# A nanobody against ribosomal protein uL24

The target is large ribosomal subunit protein uL24 from Methanonatronarchaeia.

Target sequence: MTKQPRKQRKNRSNAPLHKRQKFMGANLSKKMQEKFDKKTMPVRVGDEVEVVRGDYKGEKGEVTEVDMKNERIAIEGVTIRKSDESQEPAYIHPSNIKIIDLDTSDRMRVKKLER

Starting nanobody, numbered sequentially: QVQLVESGGGLVQAGGSLRLSCAASGRIDDDYSMGWFRQAPGKERESVAAIRWSSGRTHYADSVKGRFTISRDNSKNTVYLQMNSLKPEDTAVYYCAASEILLLRRESDVDYWGQGTQVTVSS

This is the structural model for those sequences.
Amino acid sequence: MTKQPRKQRKNRSNAPLHKRQKFMGANLSKKMQEKFDKKTMPVRVGDEVEVVRGDYKGEKGEVTEVDMKNERIAIEGVTIRKSDESQEPAYIHPSNIKIIDLDTSDRMRVKKLER
Amino acid sequence: QVQLVESGGGLVQAGGSLRLSCAASGRIDDDYSMGWFRQAPGKERESVAAIRWSSGRTHYADSVKGRFTISRDNSKNTVYLQMNSLKPEDTAVYYCAASEILLLRRESDVDYWGQGTQVTVSS
Repeated sequence: MTKQPRKQRKNRSNAPLHKRQKFMGANLSKKMQEKFDKKTMPVRVGDEVEVVRGDYKGEKGEVTEVDMKNERIAIEGVTIRKSDESQEPAYIHPSNIKIIDLDTSDRMRVKKLER
Repeated sequence: QVQLVESGGGLVQAGGSLRLSCAASGRIDDDYSMGWFRQAPGKERESVAAIRWSSGRTHYADSVKGRFTISRDNSKNTVYLQMNSLKPEDTAVYYCAASEILLLRRESDVDYWGQGTQVTVSS
């Protein structure tokens, strides 16, 4: 029973992997929150997101990777250019994004969204 | 608030091509998606293709992948569906559709419909 952010984050990183799936929640866009009366949904590969904080604020793209172990995601087109001119993903924590489109073809997801 | 006007339907021989256009009037922002659904006689209306306004991200029905290409021209508030290698099974009324917030994957995602344009593919 702790309300402090640092303790809450530590407790989540100690959780077993299957329970960490619940920590991948991201805010829905304002329009989506109003339409579905829901503030957050777990982010999935294939969702479209916008970065709302950090060095990549304003970037939009499709989620290409969800790393539940490290609580981070990769977004298409959001990359770091290395000194050898190769590119790798700029990994971003779900708290720094909002979902601007989500895959509604999954019936179970739609039920959870509309609940 | 948004009107959709389709054009480009018609009669074409199997193996041929058509290009549909859909112009939107009114304000289109980054969250919008546009695309097409189709309804063949006696069948349910189904998603064909859609494109996200801001990102250009697309969705295609499996039955049209590799044959149809959706594109957009943001300066004209217009989307295009290039339909190649047409088959008699592609015969349907094609409806332009738009969503204010979701990439169009199913009918319940649609906020605005066009009037429909007939595409007929003869064998």

All structures and binding effects described here are computed, not measured.

## Arg52 to Met, Glu100 to Asp, Ile101 to Asp

In silico, mutating binder Arg52 to Met, Glu100 to Asp and Ile101 to Asp should sharply lower affinity. Arg52 in CDR2 forms a salt bridge with target Glu48, which methionine cannot do. In CDR3, Glu100 only grazes the target, but Ile101 rests against its Lys31, Met32 and Lys35, a contact that probably needs a nonpolar side chain. The candidate has no reliable pose, so the starting design remains the running best.

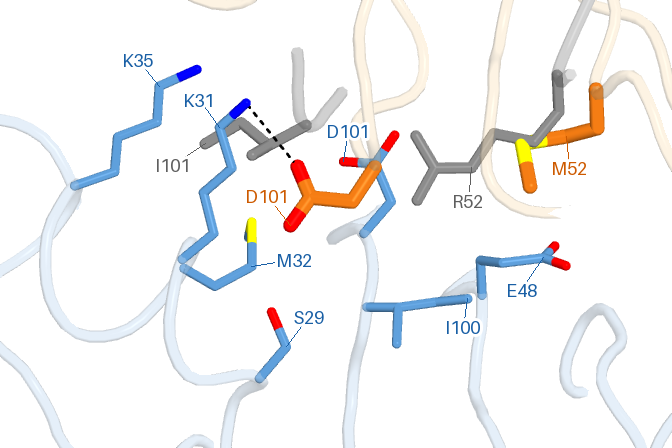
Ile101 to Asp and Arg52 to Met, with old side chains gray, new ones orange, and target residues including Met32 and Glu48 blue. Each close-up shows one of several predicted models, with close polar atoms joined by dashes; the discussion ignores those that don't recur across predictions.

## Ser54 to Phe, Leu102 to Arg

Versus the running best, the variant with Ser54 to Phe and Leu102 to Arg is probably a far weaker binder. Ser54 has no steady contact, while Leu102 lies against target Thr104. Burying a charge there may be costly, though the candidate's placement is too uncertain to tell.

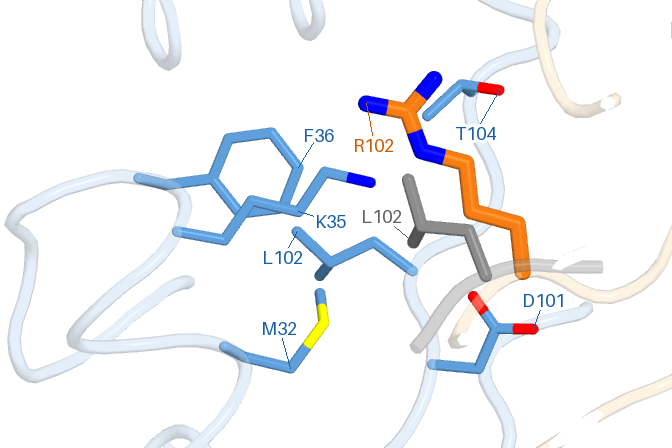
Leu102 to Arg near target Met32, Phe36 and Thr104.

## Leu102 to Phe, Arg105 to Tyr

Following Leu102 to Phe and Arg105 to Tyr, the nanobody is predicted to bind much more weakly. Phenylalanine keeps position 102 hydrophobic, but tyrosine cannot replace the salt bridges from Arg105 in CDR3 to target Asp101 and Asp103. Their loss could explain why no convincing complex emerges.

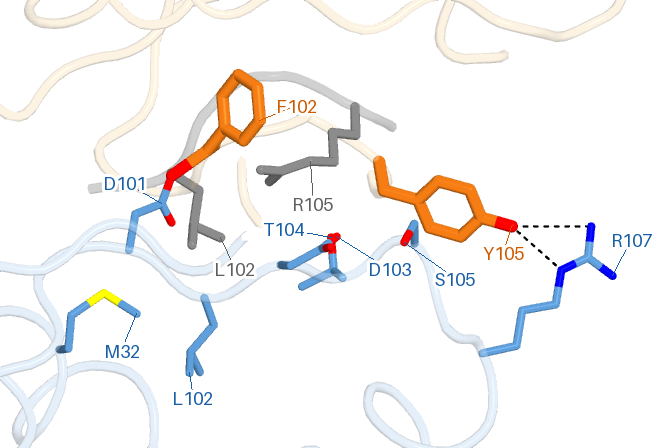
Leu102 to Phe and Arg105 to Tyr near target Met32, Asp101 and Asp103.

## Ser54 to Ala, Arg57 to Glu, Leu102 to Pro

Engineered into the running best, Ser54 to Ala, Arg57 to Glu and Leu102 to Pro greatly loosen predicted binding. Arg57 in CDR2 pairs with target Glu48, Glu62 and Asp101, which would likely repel a glutamate. Proline may also distort CDR3, and no dependable pose remains.

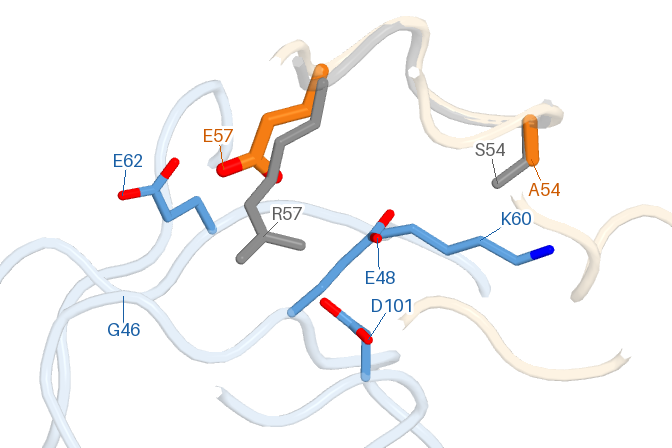
Arg57 to Glu and Ser54 to Ala, overlaid on the earlier pose near target Glu48, Glu62 and Asp101.

## Arg106 to Leu, Asp109 to Tyr

If we introduce Arg106 to Leu and Asp109 to Tyr, we expect much looser binding. Arg106 only brushes the target, whereas Asp109 hydrogen-bonds to its Thr104. A bulky tyrosine may disrupt that bond, although the candidate's geometry is unresolved.

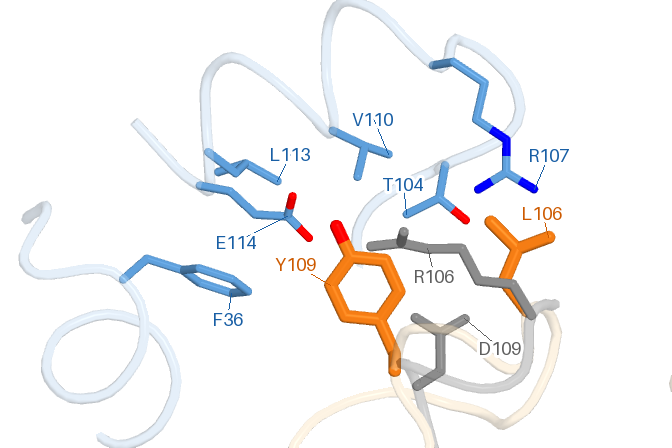
Arg106 to Leu and Asp109 to Tyr near target Thr104 and Val110.

## Tyr32 to Thr, Leu103 to Ala, Arg105 to Tyr

In silico, Tyr32 to Thr, Leu103 to Ala and Arg105 to Tyr should reduce affinity severely, leaving no credible pose. Tyr32 has no lasting contact, and Leu103 bonds to target Asp101 through its backbone, which alanine retains. Suspicion again falls on the lost charge of Arg105.

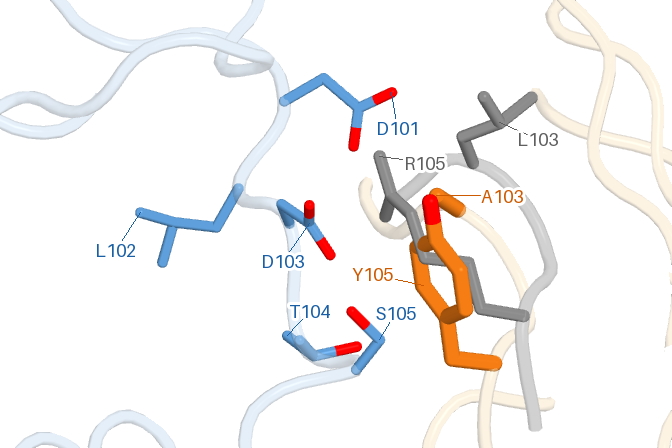
Arg105 to Tyr and Leu103 to Ala near target Asp101 and Asp103.

## Arg52 to His, Ser54 to Ala, Leu102 to Glu

The variant with Arg52 to His, Ser54 to Ala and Leu102 to Glu probably binds far more weakly than the running best and cannot be placed reliably. Histidine, short and mostly neutral, seems a poor substitute for an arginine that reaches target Glu48 and the Ile100 backbone. Glutamate also puts charge where leucine supplied nonpolar contact.

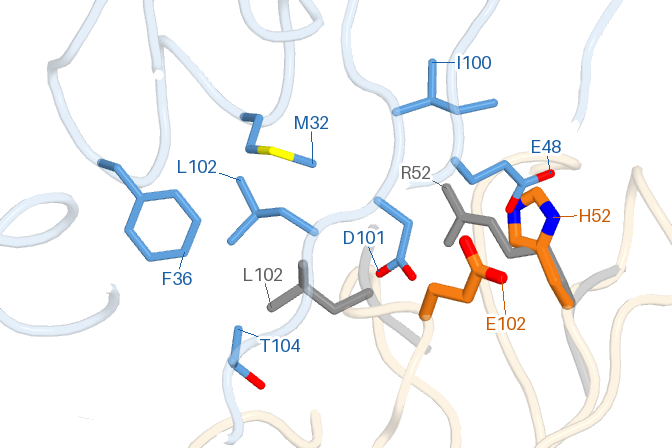
Leu102 to Glu and Arg52 to His, overlaid on the earlier pose near target Phe36, Glu48 and Thr104.

## Ser54 to Asn, Arg106 to Tyr

Following Ser54 to Asn and Arg106 to Tyr, modelled binding is much weaker, with no settled pose. Neither original residue engages the target firmly, so the contacts do not explain this result.

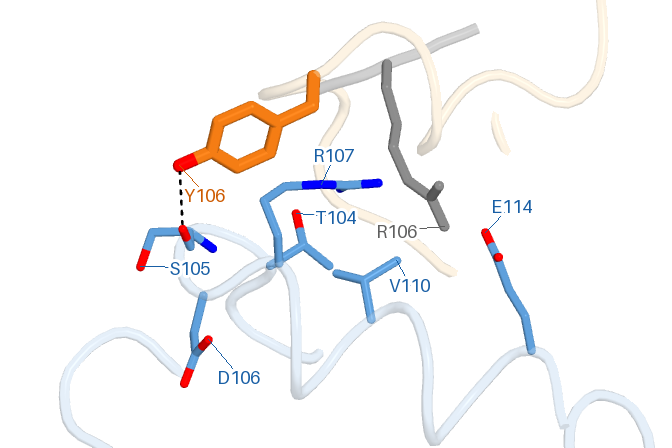
Arg106 to Tyr near target Thr104 and Val110.

## Ser55 to Arg, Arg106 to Thr

Engineered into the running best, Ser55 to Arg and Arg106 to Thr tighten predicted binding. In CDR2, Ser55 only skims target Glu48, whereas the longer arginine lies against target Lys60, perhaps using its aliphatic stem. Thr106 trades glancing contacts for packing against target Ser105. Either may help, and both are carried forward.

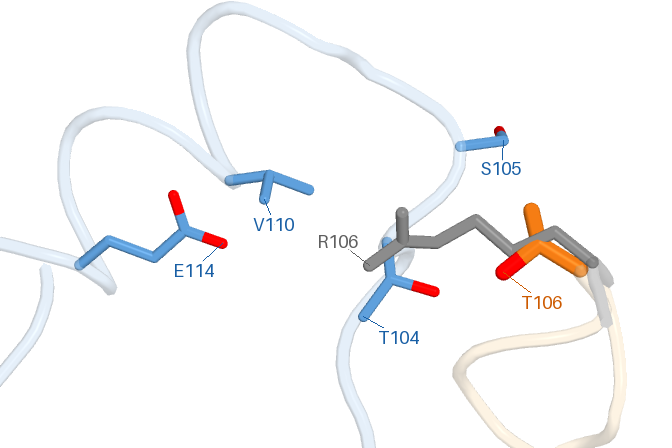
Arg106 to Thr near target Thr104 and Ser105.

## Leu102 to Phe, Ser108 to Asp

If we introduce Leu102 to Phe and Ser108 to Asp, we expect tighter binding. In the running best, Leu102 sits loosely near target Met32, Phe36, Leu102 and Thr104. Phenylalanine presses against them all, apparently filling this largely hydrophobic patch better. Position 108 still only grazes target Lys35, while binder Glu100 gains a backbone hydrogen bond to target Lys31. Both mutations are kept, and the result suggests that Arg105 to Tyr caused phenylalanine's earlier setback.

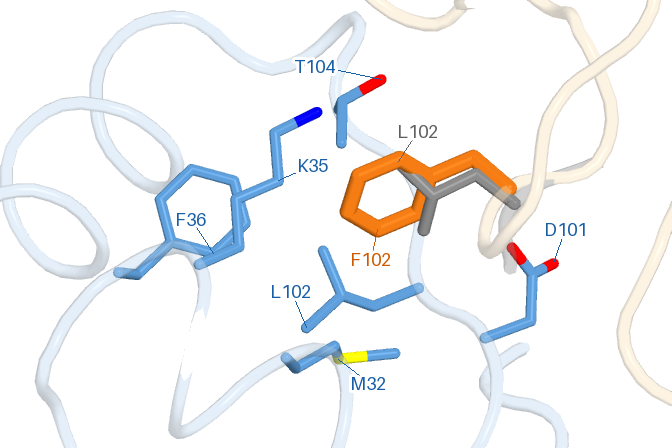
Leu102 to Phe near target Met32, Phe36, Leu102 and Thr104.

## Tyr32 to Thr, Ser99 to Gly, Thr106 to Arg

In silico, Tyr32 to Thr, Ser99 to Gly and Thr106 to Arg should raise affinity. The restored Arg106 gives up packing on target Ser105, hydrogen-bonds to the target's Thr104 backbone and lies against Thr104 and Val110, despite the like charge of target Arg107 nearby. Thr32 and Gly99 make no steady contact but may let the loops shift. In CDR1, Asp30 gains a salt bridge to target Lys60, while Asp31 loses its packing against target Lys31. The mutations share the credit, and this candidate becomes the running best.

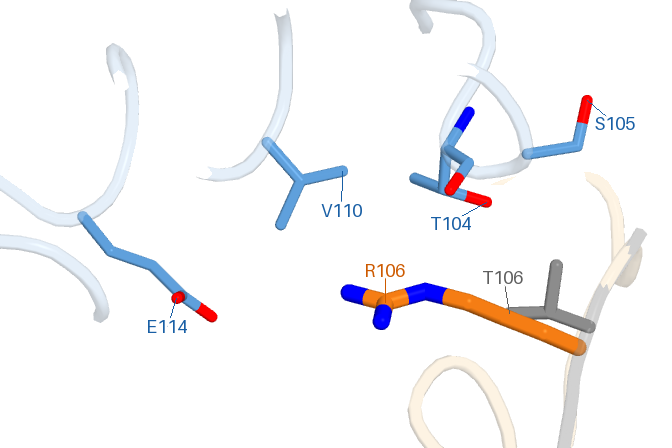
Thr106 to Arg near target Thr104 and Val110.

## Asp30 to Phe, Arg105 to Pro

Versus the running best, the variant with Asp30 to Phe and Arg105 to Pro is probably a much weaker binder. It removes the charges that pair with target Lys60, Asp101 and Asp103, and no trustworthy pose survives.

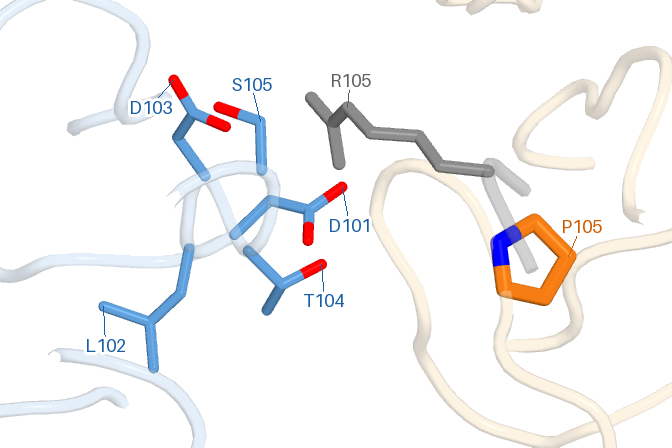
Arg105 to Pro near target Asp101 and Asp103.

## Ile101 to Ser, Phe102 to Ala, Arg105 to Asn

Following Ile101 to Ser, Phe102 to Ala and Arg105 to Asn, the nanobody is expected to bind far more weakly and has no clear orientation. The smaller residues presumably leave target Met32 and Phe36 uncovered, and neutral asparagine cannot form salt bridges.

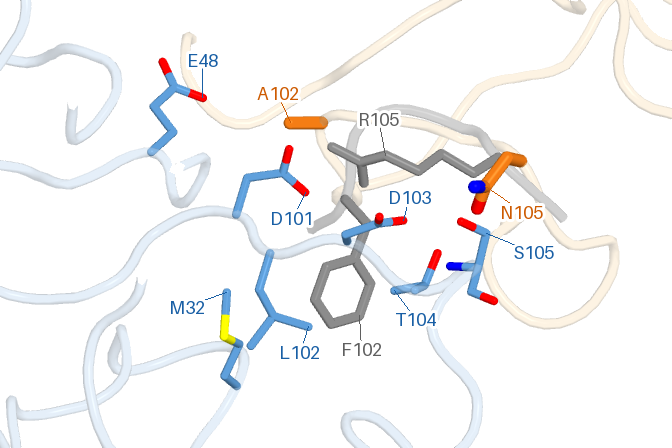
Phe102 to Ala and Arg105 to Asn, overlaid on the earlier pose near target Met32, Asp101 and Asp103.

## Arg105 to Lys, Arg106 to Ser

Engineered into the running best, Arg105 to Lys and Arg106 to Ser loosen predicted binding drastically, leaving the pose undefined. Lysine keeps the charge but lacks the broad guanidinium group that may let Arg105 engage both target aspartates and the target's Leu102 backbone. Serine may also forfeit the contacts of Arg106.

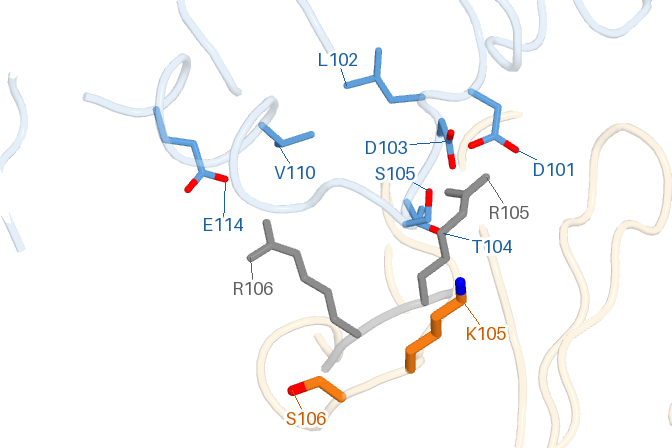
Arg105 to Lys and Arg106 to Ser near target Asp101, Asp103 and Val110.

## Phe102 to Trp, Arg105 to Lys

If we introduce Phe102 to Trp and Arg105 to Lys, we expect far looser binding, again without a secure pose. Tryptophan may overfill the patch at target Met32 and Phe36, but lysine at 105 could be responsible by itself.

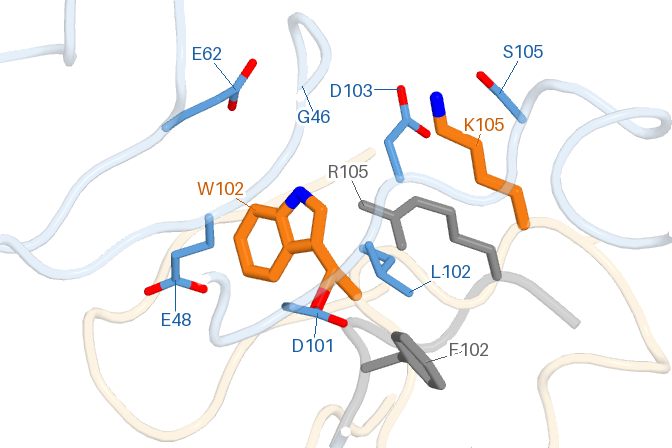
Phe102 to Trp and Arg105 to Lys near target Asp101, Leu102 and Asp103.

## Asp31 to Leu, Glu100 to Gln

In silico, Asp31 to Leu and Glu100 to Gln should lower affinity steeply, with no convincing complex. Glutamine could keep the backbone bond of Glu100, but leucine cannot reproduce the salt bridges from Asp31 to target Lys31 and Lys60. Losing negative charge beside these lysines is a plausible cause.

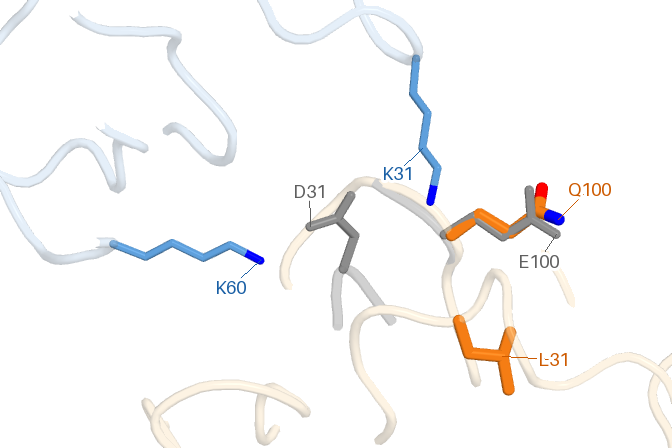
Asp31 to Leu and Glu100 to Gln, overlaid on the earlier pose near target Lys31 and Lys60.

## What this target wants from a binder

The best design carries Tyr32 to Thr, Ser55 to Arg, Ser99 to Gly, Leu102 to Phe and Ser108 to Asp. It is predicted to bind far better than the start, with a confidently modelled interface.

Final sequence: QVQLVESGGGLVQAGGSLRLSCAASGRIDDDTSMGWFRQAPGKERESVAAIRWSRGRTHYADSVKGRFTISRDNSKNTVYLQMNSLKPEDTAVYYCAAGEIFLLRREDDVDYWGQGTQVTVSS

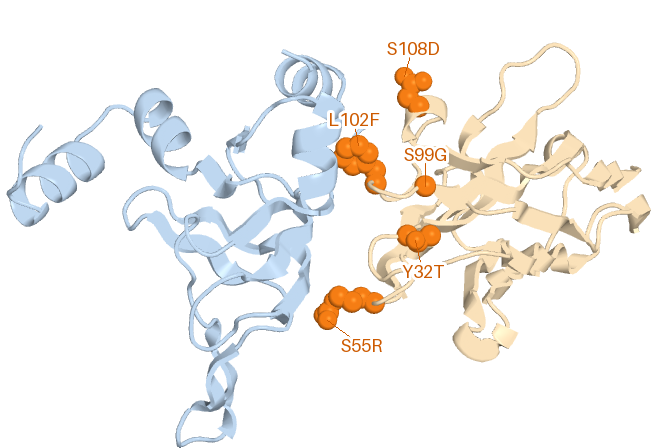
The final complex, with the target pale blue, the binder pale orange and side chains that differ from the start as orange spheres.

The predictions favor arginines at binder positions 52, 57 and 105, facing the acidic surface of target Glu48, Glu62, Asp101 and Asp103. They favor aspartates at 29, 30 and 31, opposite target Lys31 and Lys60, with Arg55 also lying along Lys60. Binder Ile101 and Phe102 supply nonpolar bulk around target Met32 and Phe36, while Arg106 and Asp109 hold target Thr104.

The predictions argue against neutralizing or reversing the paired charges, and against small or charged residues at 101 and 102. Every candidate that replaces Arg105 fares much worse, even with lysine. Changes at Ser54 also appear only in much weaker predicted binders, without a clear structural reason. Because mutations always come in groups, these preferences for individual positions remain inferences.